# Mutations in a nanobody designed against a LuxR-family response regulator

The target was a LuxR-family DNA-binding response regulator from Bacillota, possibly a single domain of it, and the binder was a nanobody.

Target sequence: MNVIIVDDDRLVVSSLNTILETDPEIRVVGSGYSGAEALHLCQRLCPDLLLIDIRMDGLSGIEAAKRLMNQNPKAKYCF

Starting nanobody: QVQLQESGGGSVQAGGSLKLSCAASGRTSSIKTMGWFRQAPGQDREFVATIFRNGVTDYADSVKGRFTISRDNAKNTGYLQMNSLKPEDTAVYYCAADEVYNAYFPDRYDYWGQGTQVTVSS

The predicted pose of the binder on its target:
């Protein structure tokens, strides 16, 4: 299962990278820190699952989620 | 805490090949991502390729099929094999490393090398 992690807190991203890499069924394929980066990563990498914090600065997490779901309808999202 | 040293740059004719190396020293066990970026004069720094510790690789569309990224964990060294080089590939190539799985975002990388010049003549 290909996973992308997006959160504006670097410690959250680093912690999730470390936690998820211990599961052999999970492959982290990218990380980002903003809604704009989430859109870029999902468009390029087409992950199976996106872990995204909808409360991020800049492009709102809700607007980012709407664009991501339209661009990648097969992916699962955890907000 | 991590130092990166590039080598292998130089001048070649179009269609030629070069292999870049990036030797990492210091706390290399913390590195999850090694990557290559390039910058031509008057341009922004551009993503070229990444390799993750978990085996994931990715490439810029402009280099897919021509460039191959790899790493030797025993030597703490990353490599970029560049084949079928074009004049458009002329740039300073930078090795970068990150403590998270980061593919594309140069302002997010923790560590950078000094850069090595690659020049491709027509």
């Amino acid at each position: 299962m290909n996973v992308i992690i997006v959160d504006d807190d670097r410690l959250v991203v680093s912690s999730l990278n470390t936690i998820l890499e211990t599961d052999p069924e999970i492959r982290v394929v990218g990380s980002g820190y903003s809604g704009a980066e989430a859109l870029h990563l999902c468009q390029r990498l087409c992950p199976d699952l996106l872990l995204i914090d909808i409360r991020m600065d800049g492009l709102s997490g809700i607007e980012a989620a709407k664009r991501l779901m339209n661009q990648n309808p097969k992916a699962k999202y955890c907000f | 805490q991590v130092q990166l040293q590039e080598s292998g740059g130089g001048s070649v004719q179009a269609g030629g090949s070069l292999k870049l190396s990036c030797a990492a020293s210091g706390r290399t066990s913390s590195i999850k991502t090694m990557g290559w970026f390039r910058q031509a004069p008057g341009q922004d720094r551009e993503f070229v390729a990444t390799i993750f510790r978990n085996g994931v690789t990715d490439y810029a569309d402009s280099v897919k099929g021509r460039f191959t990224i790899s790493r030797d964990n025993a030597k703490n060294t990353g490599y970029l094999q560049m084949n079928s080089l074009k004049p458009e590939d002329t740039a300073v190539y930078y090795c970068a490393a990150d403590e998270v799985y980061n593919a594309y975002f140069p302002d997010r990388y923790d560590y950078w090398g000094q850069g090595t010049q690659v020049t491709v003549s027509s």

The site comprised target helix residues from R10 to E21 and from E37 to L45, together with the strand and loop stretch from R27 to Y33. The binder approached it mainly through CDR2 and CDR3. Residues are numbered sequentially along each chain, without an antibody numbering scheme. Every structure and binding effect described here was computed, not measured.

## V100I and R108H

In the binder's CDR3, V100 packed on target V13, S14 and N17, while R108 lay against Y33 and formed a salt bridge with E37. With V100I and R108H, the binder was predicted to bind about equally well, and the starting design was kept. I100 traded V13 for Y33, and H108 retained Y33 and hydrogen-bonded to E37. Similar contacts may simply have replaced the old ones.

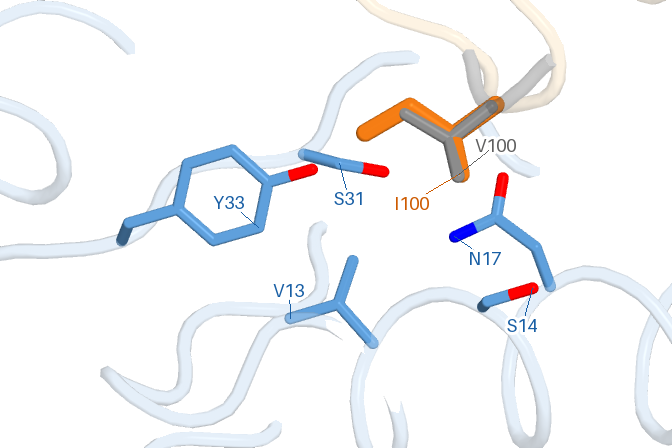
V100I near target V13, S14, N17 and Y33, with the old side chain gray, the new one orange and target residues blue. Throughout, dashed lines are the polar contacts of just the one model drawn; some don't hold up in repeat predictions, and the text doesn't count them.

## F105Y and R108K

Binder F105, in CDR3, rested on target helix residues E37, H40 and L41, and R108 paired with E37. Given F105Y and R108K, the complex was expected to be about as stable as before, so neither was adopted. Y105 kept the packing and added hydrogen bonds to H40 and the E37 backbone, while K108 lost the salt bridge. Gain and loss may have cancelled.

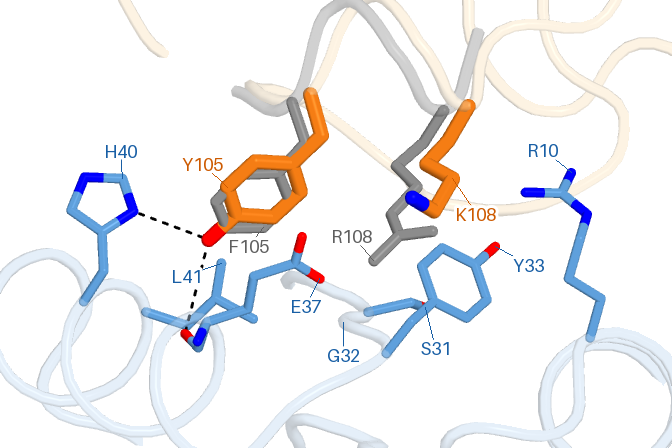
F105Y and R108K beside target Y33, E37, H40 and L41.

## Y59R, Y101L and R108S

This variant replaced binder Y59, whose backbone hydrogen-bonded to target R44, along with R108 and Y101. The latter, in CDR3, packed on target N17 and V28, hydrogen-bonded to E21, and made backbone bonds to N17 and S31. The computation gave far weaker binding, and no reliable placement of the binder. Losing so connected a tyrosine was a plausible cause, though the mutations could not be separated.

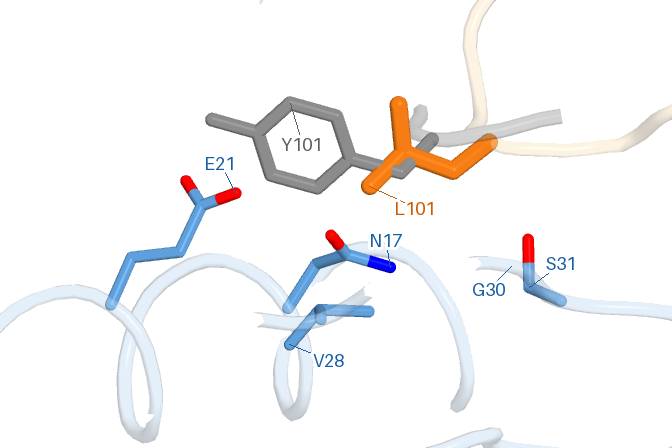
Y101L among target N17, E21, V28 and S31.

## V100E

V100E put a carboxylate where the binder's valine had packed on target V13, S14 and N17. Relative to the starting design, it reduced predicted binding. E100 hydrogen-bonded to S14 and N17 but no longer packed on V13 or N17, and neighbouring binder Y101 lost backbone bonds to N17 and S31. The new polar contacts seemed to come at the cost of the loop's fit.

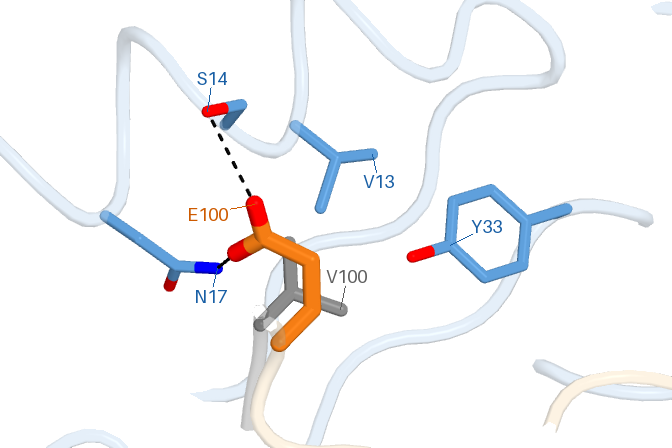
V100E beside target V13, S14 and N17.

## D58L, Y101T and R108A

Binder D58, in CDR2, formed a salt bridge with target R44, Y101 spanned N17, E21, V28 and S31, and R108 paired with E37. Modelled binding was severely impaired by D58L, Y101T and R108A together. No dependable complex emerged. The variant lacked both charge pairs and the tyrosine ring, and any of these losses could have mattered.

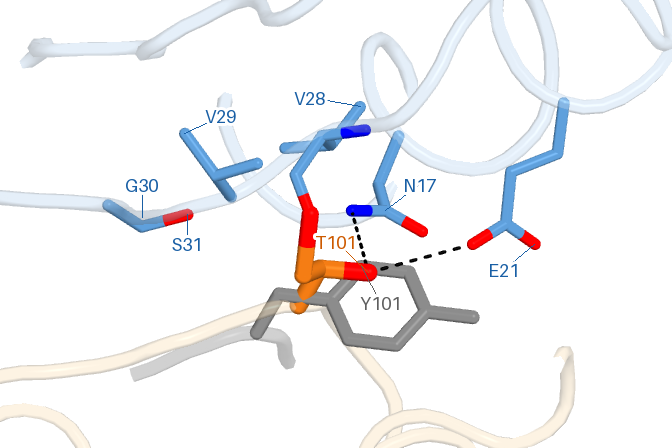
Y101T with target N17, E21, V28 and S31.

## Y104D

Binder Y104, in CDR3, covered target H40, L41, R44 and L45 and hydrogen-bonded to R44. With aspartate there, the binder was predicted to bind better, and Y104D became the best design so far.

D104 gave up L41 and L45 but formed a salt bridge with R44 and a hydrogen bond to H40. R44 lost its contacts with binder Y59 and D61, and was no longer close to the like-charged framework residue K64. Charge pairing appeared to suit this part of the helix better than aromatic coverage.

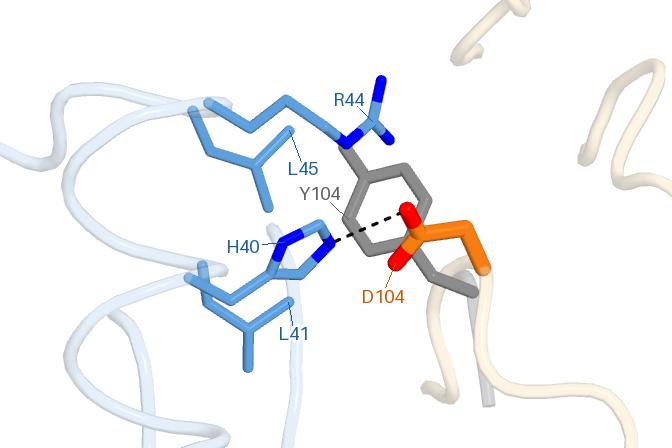
Y104D facing target H40, L41, R44 and L45.

## F52Y and V100I

In the Y104D design, binder F52 of CDR2 lay on target V28, V29 and G30, and V100 touched S14. On acquiring F52Y and V100I, the complex was expected to be far less stable. The binder could not be placed reliably. Since I100 had been tolerated earlier, suspicion fell on the added hydroxyl at position 52, though it was never tested alone.

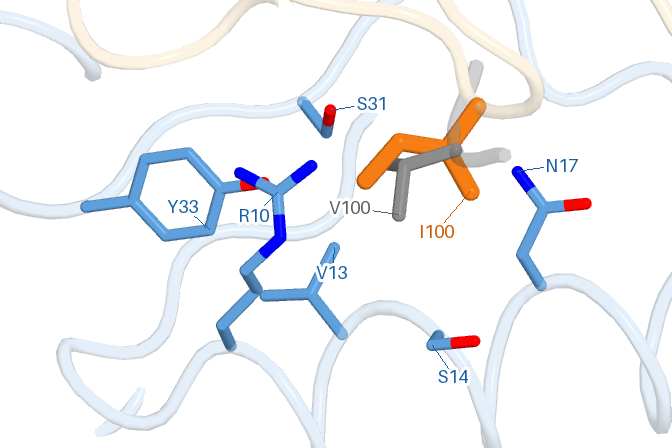
V100I near target V13, S14, N17 and Y33.

## N54Y

Binder N54, in CDR2, hydrogen-bonded to the backbone of target strand residue V28. The computed result for N54Y was much weaker binding. No credible bound structure was obtained, so contacts could not explain the loss. The loop, in this background, may have accommodated the larger side chain poorly.

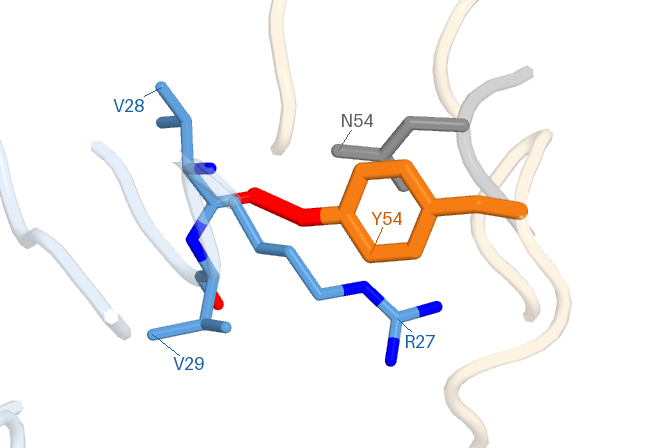
N54Y alongside target R27, V28 and V29.

## V56E

Binder V56, also in CDR2, packed on target R27 and V29. Changing it to glutamate sharply reduced predicted binding and left the binder's position uncertain. Although the nearby R27 might have offered a salt bridge, a charged group was probably a poor substitute for valine's compact, nonpolar surface.

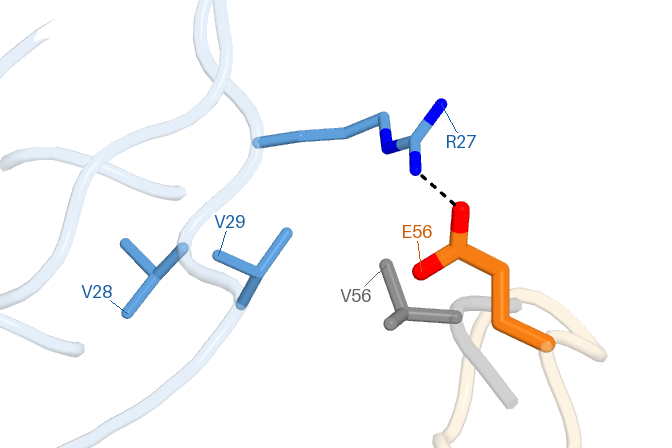
V56E next to target R27, V28 and V29.

## D98E and R108M

Binder D98 and R108, both in CDR3, formed salt bridges with target R10 and E37 respectively, and R108 also packed on Y33. In modelled binding, the D98E and R108M variant was heavily impaired. It yielded no trustworthy complex. Methionine could offer E37 no strong polar partner, and the longer glutamate might have displaced the loop, but neither effect was isolated.

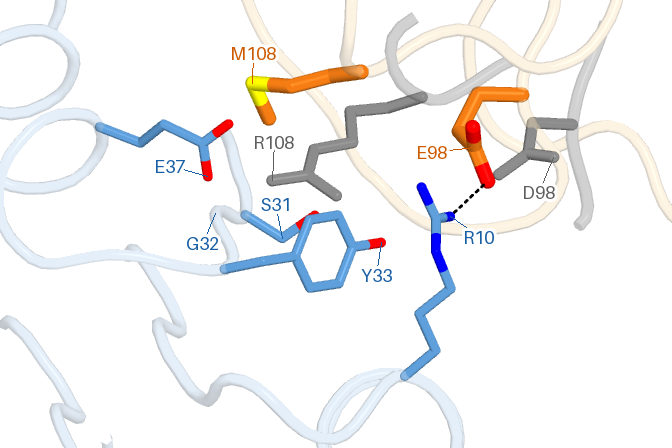
D98E and R108M near target R10, Y33 and E37.

## D58R and R108K

Binder D58 paired with target R44, and R108 with E37. If both D58R and R108K were made, the binder was predicted to bind worse. K108 preserved the Y33 and E37 contacts this time, whereas R58 set a positive charge beside R44. Repulsion there was the likelier cause, perhaps softened by the packing of R58 on R44 and L45.

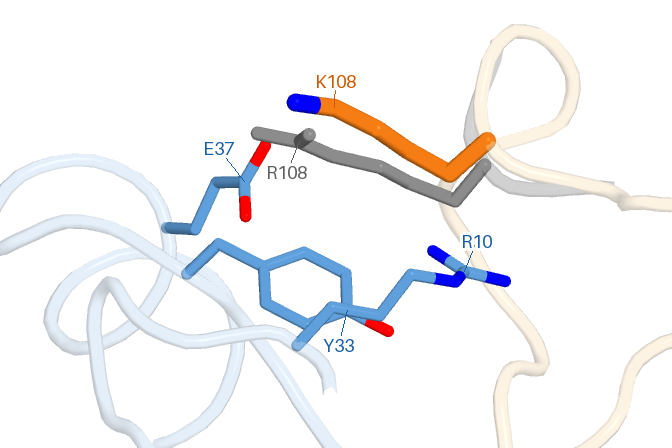
R108K with target R10, Y33 and E37.

## Y101Q

Binder Y101 still linked target helix residues N17 and E21 with strand residues V28 and S31. With Y101Q alone, the complex was expected to be much less stable, and no convincing binding geometry was found. Glutamine can form hydrogen bonds, so the result suggested that the ring's shape and reach also mattered.

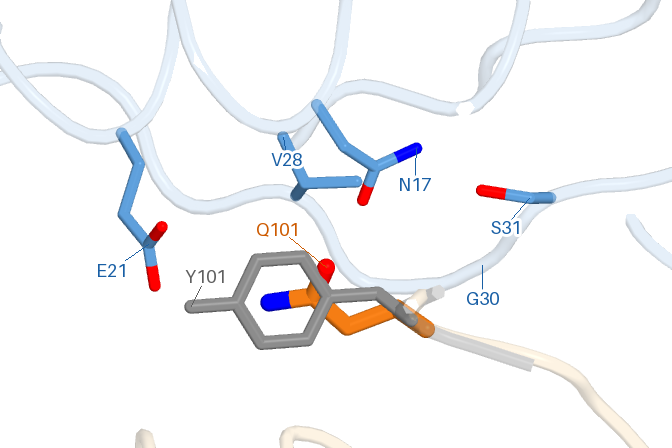
Y101Q among target N17, E21, V28 and S31.

## N54Y, E99D and R108H

Binder N54 bonded to the target V28 backbone, E99 in CDR3 had no consistent target contact, and R108 engaged Y33 and E37. Tighter binding was computed for N54Y, E99D and R108H together, and all three were carried into the new best design so far.

Y54 kept the V28 bond and added packing on R27, H108 packed on Y33 and hydrogen-bonded to E37, and D99 made no lasting contact. Elsewhere, binder Y59 regained R44 and Y101 packed on E21, while D98 lost R10. The contacts did not explain why N54Y fared so differently here than alone. Its effect apparently depended on the accompanying mutations, and none could be credited individually.

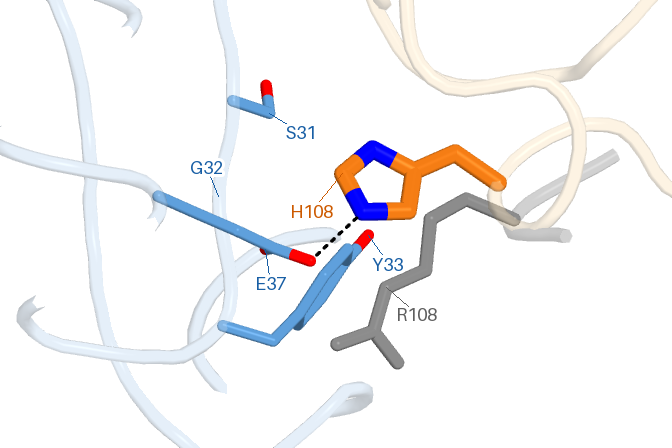
R108H beside target S31, G32, Y33 and E37.

## Y101S

In the updated design, binder Y101 hydrogen-bonded to target E21, packed on E21 and V28, and made backbone bonds to N17 and S31. Y101S greatly reduced predicted binding. Serine preserved those backbone bonds and still contacted V28, but did not reach E21. As with glutamine, the tyrosine side chain seemed to supply something that the backbone could not.

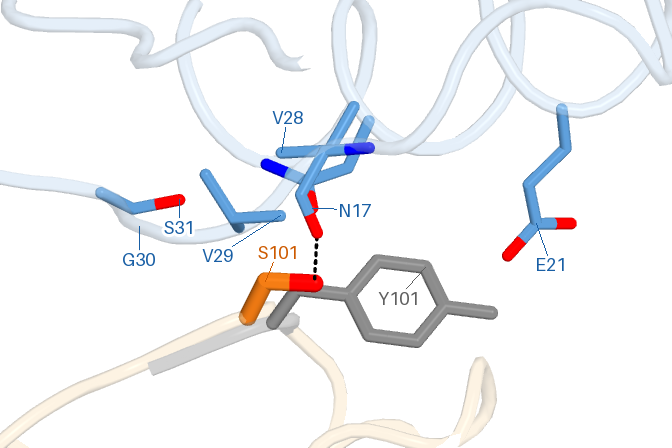
Y101S with target N17, E21, V28 and S31.

## F105T

The ring of binder F105 rested on target E37, H40 and L41. Predicted binding was badly impaired in the F105T variant, for which no reliable complex was obtained. Threonine was probably too small to cover this helix surface, consistent with the earlier tolerance of tyrosine.

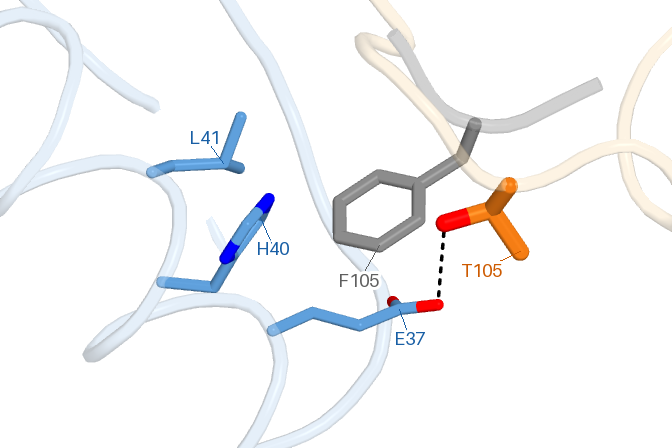
F105T facing target E37, H40 and L41.

## D58S

Binder D58 shared target R44 with D104, each forming a salt bridge. With D58S, the binder was predicted to bind far worse. S58 still hydrogen-bonded to R44, but binder F47, in the framework, lost its packing on R44, and V56 lost R27. A neutral hydrogen bond seemed unable to replace the charge pair.

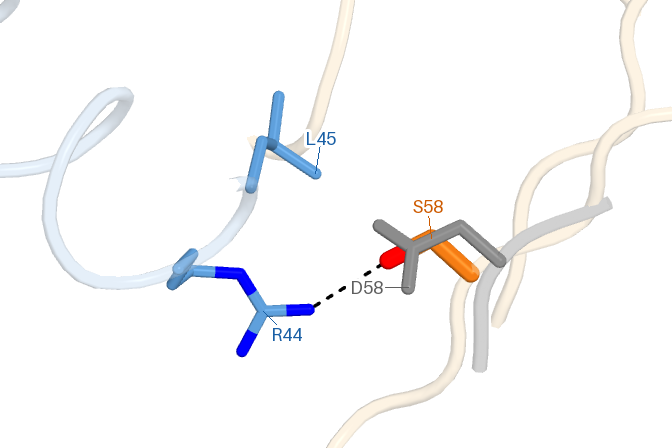
D58S near target R44 and L45.

## D58N and F105Y

This variant changed binder D58, the partner of target R44, and F105, which packed on E37, H40 and L41. With D58N and F105Y, the modelled complex was far less stable. Y105 kept the ring's contacts, but N58 only grazed V29 and L45, and binder D104 lost its packing on H40 and R44. Asparagine is about the size of aspartate, so the missing charge was the likelier cause, in line with D58S.

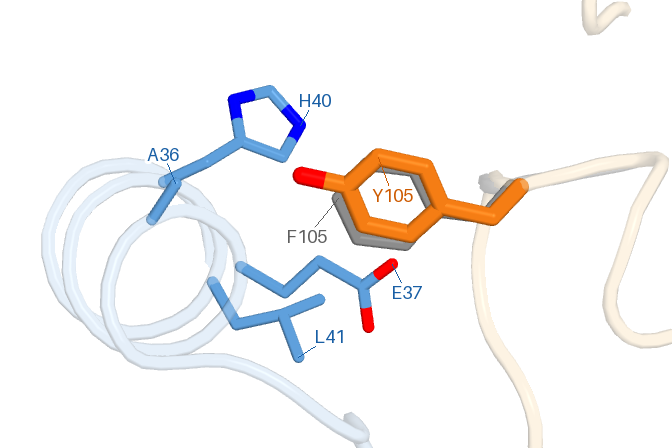
F105Y against target E37, H40 and L41.

## F52P and Y54H

In CDR2, binder F52 packed on target V29, while Y54 packed on R27 and bonded to the V28 backbone. The computation gave tighter binding for F52P with Y54H, and both were kept.

H54 preserved the tyrosine's contacts, P52 made no persistent contact, and binder Y101 regained packing on N17. These changes did not clearly explain the gain. Proline may have restrained the loop in a favorable shape, but its effect was not separated from that of histidine.

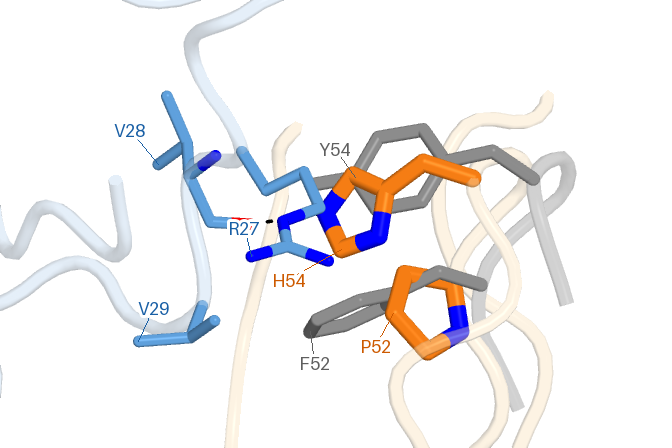
F52P and Y54H alongside target R27, V28 and V29.

## The resulting design

The F52P and Y54H variant was the best overall. It differed from the start by F52P, N54H, E99D, Y104D and R108H, and was predicted to bind far better, with a confidently modelled interface.

Final nanobody: QVQLQESGGGSVQAGGSLKLSCAASGRTSSIKTMGWFRQAPGQDREFVATIPRHGVTDYADSVKGRFTISRDNAKNTGYLQMNSLKPEDTAVYYCAADDVYNADFPDHYDYWGQGTQVTVSS

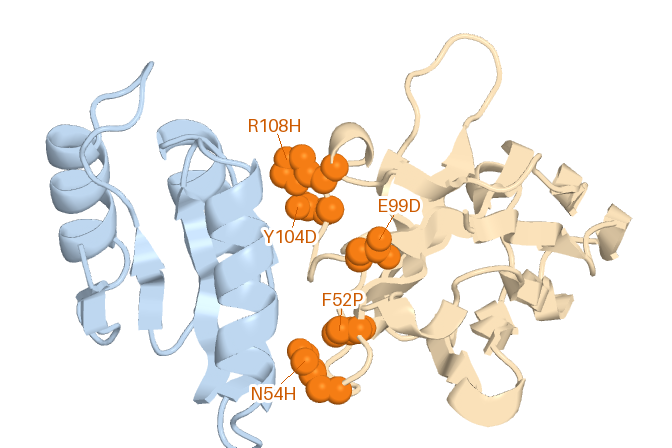
The whole final complex, with the target pale blue, the binder pale orange and side chains that differ from the start as orange spheres.

## What the target wants from a binder

The predictions favored aspartates at binder positions 58 and 104, both paired with target R44. They also favored tyrosine at 101, reaching E21 and V28 while its backbone bonded to N17 and S31, and an aromatic ring at 105 over E37, H40 and L41. Small nonpolar side chains suited position 56, on R27 and V29, and position 100, beside S14. Binder R53 and K32 completed the final interface through salt bridges with E21, although neither was varied.

Position 108 accepted arginine, histidine or lysine next to Y33 and E37. Positions 52 and 54 appeared to depend on context, with proline and histidine favored as a pair, so mutations there are best judged in combination.

The predictions argued against removing or reversing the charge at 58, replacing the tyrosine at 101, shrinking the ring at 105, and placing glutamate at 56 or 100, even where the substitute could form hydrogen bonds of its own.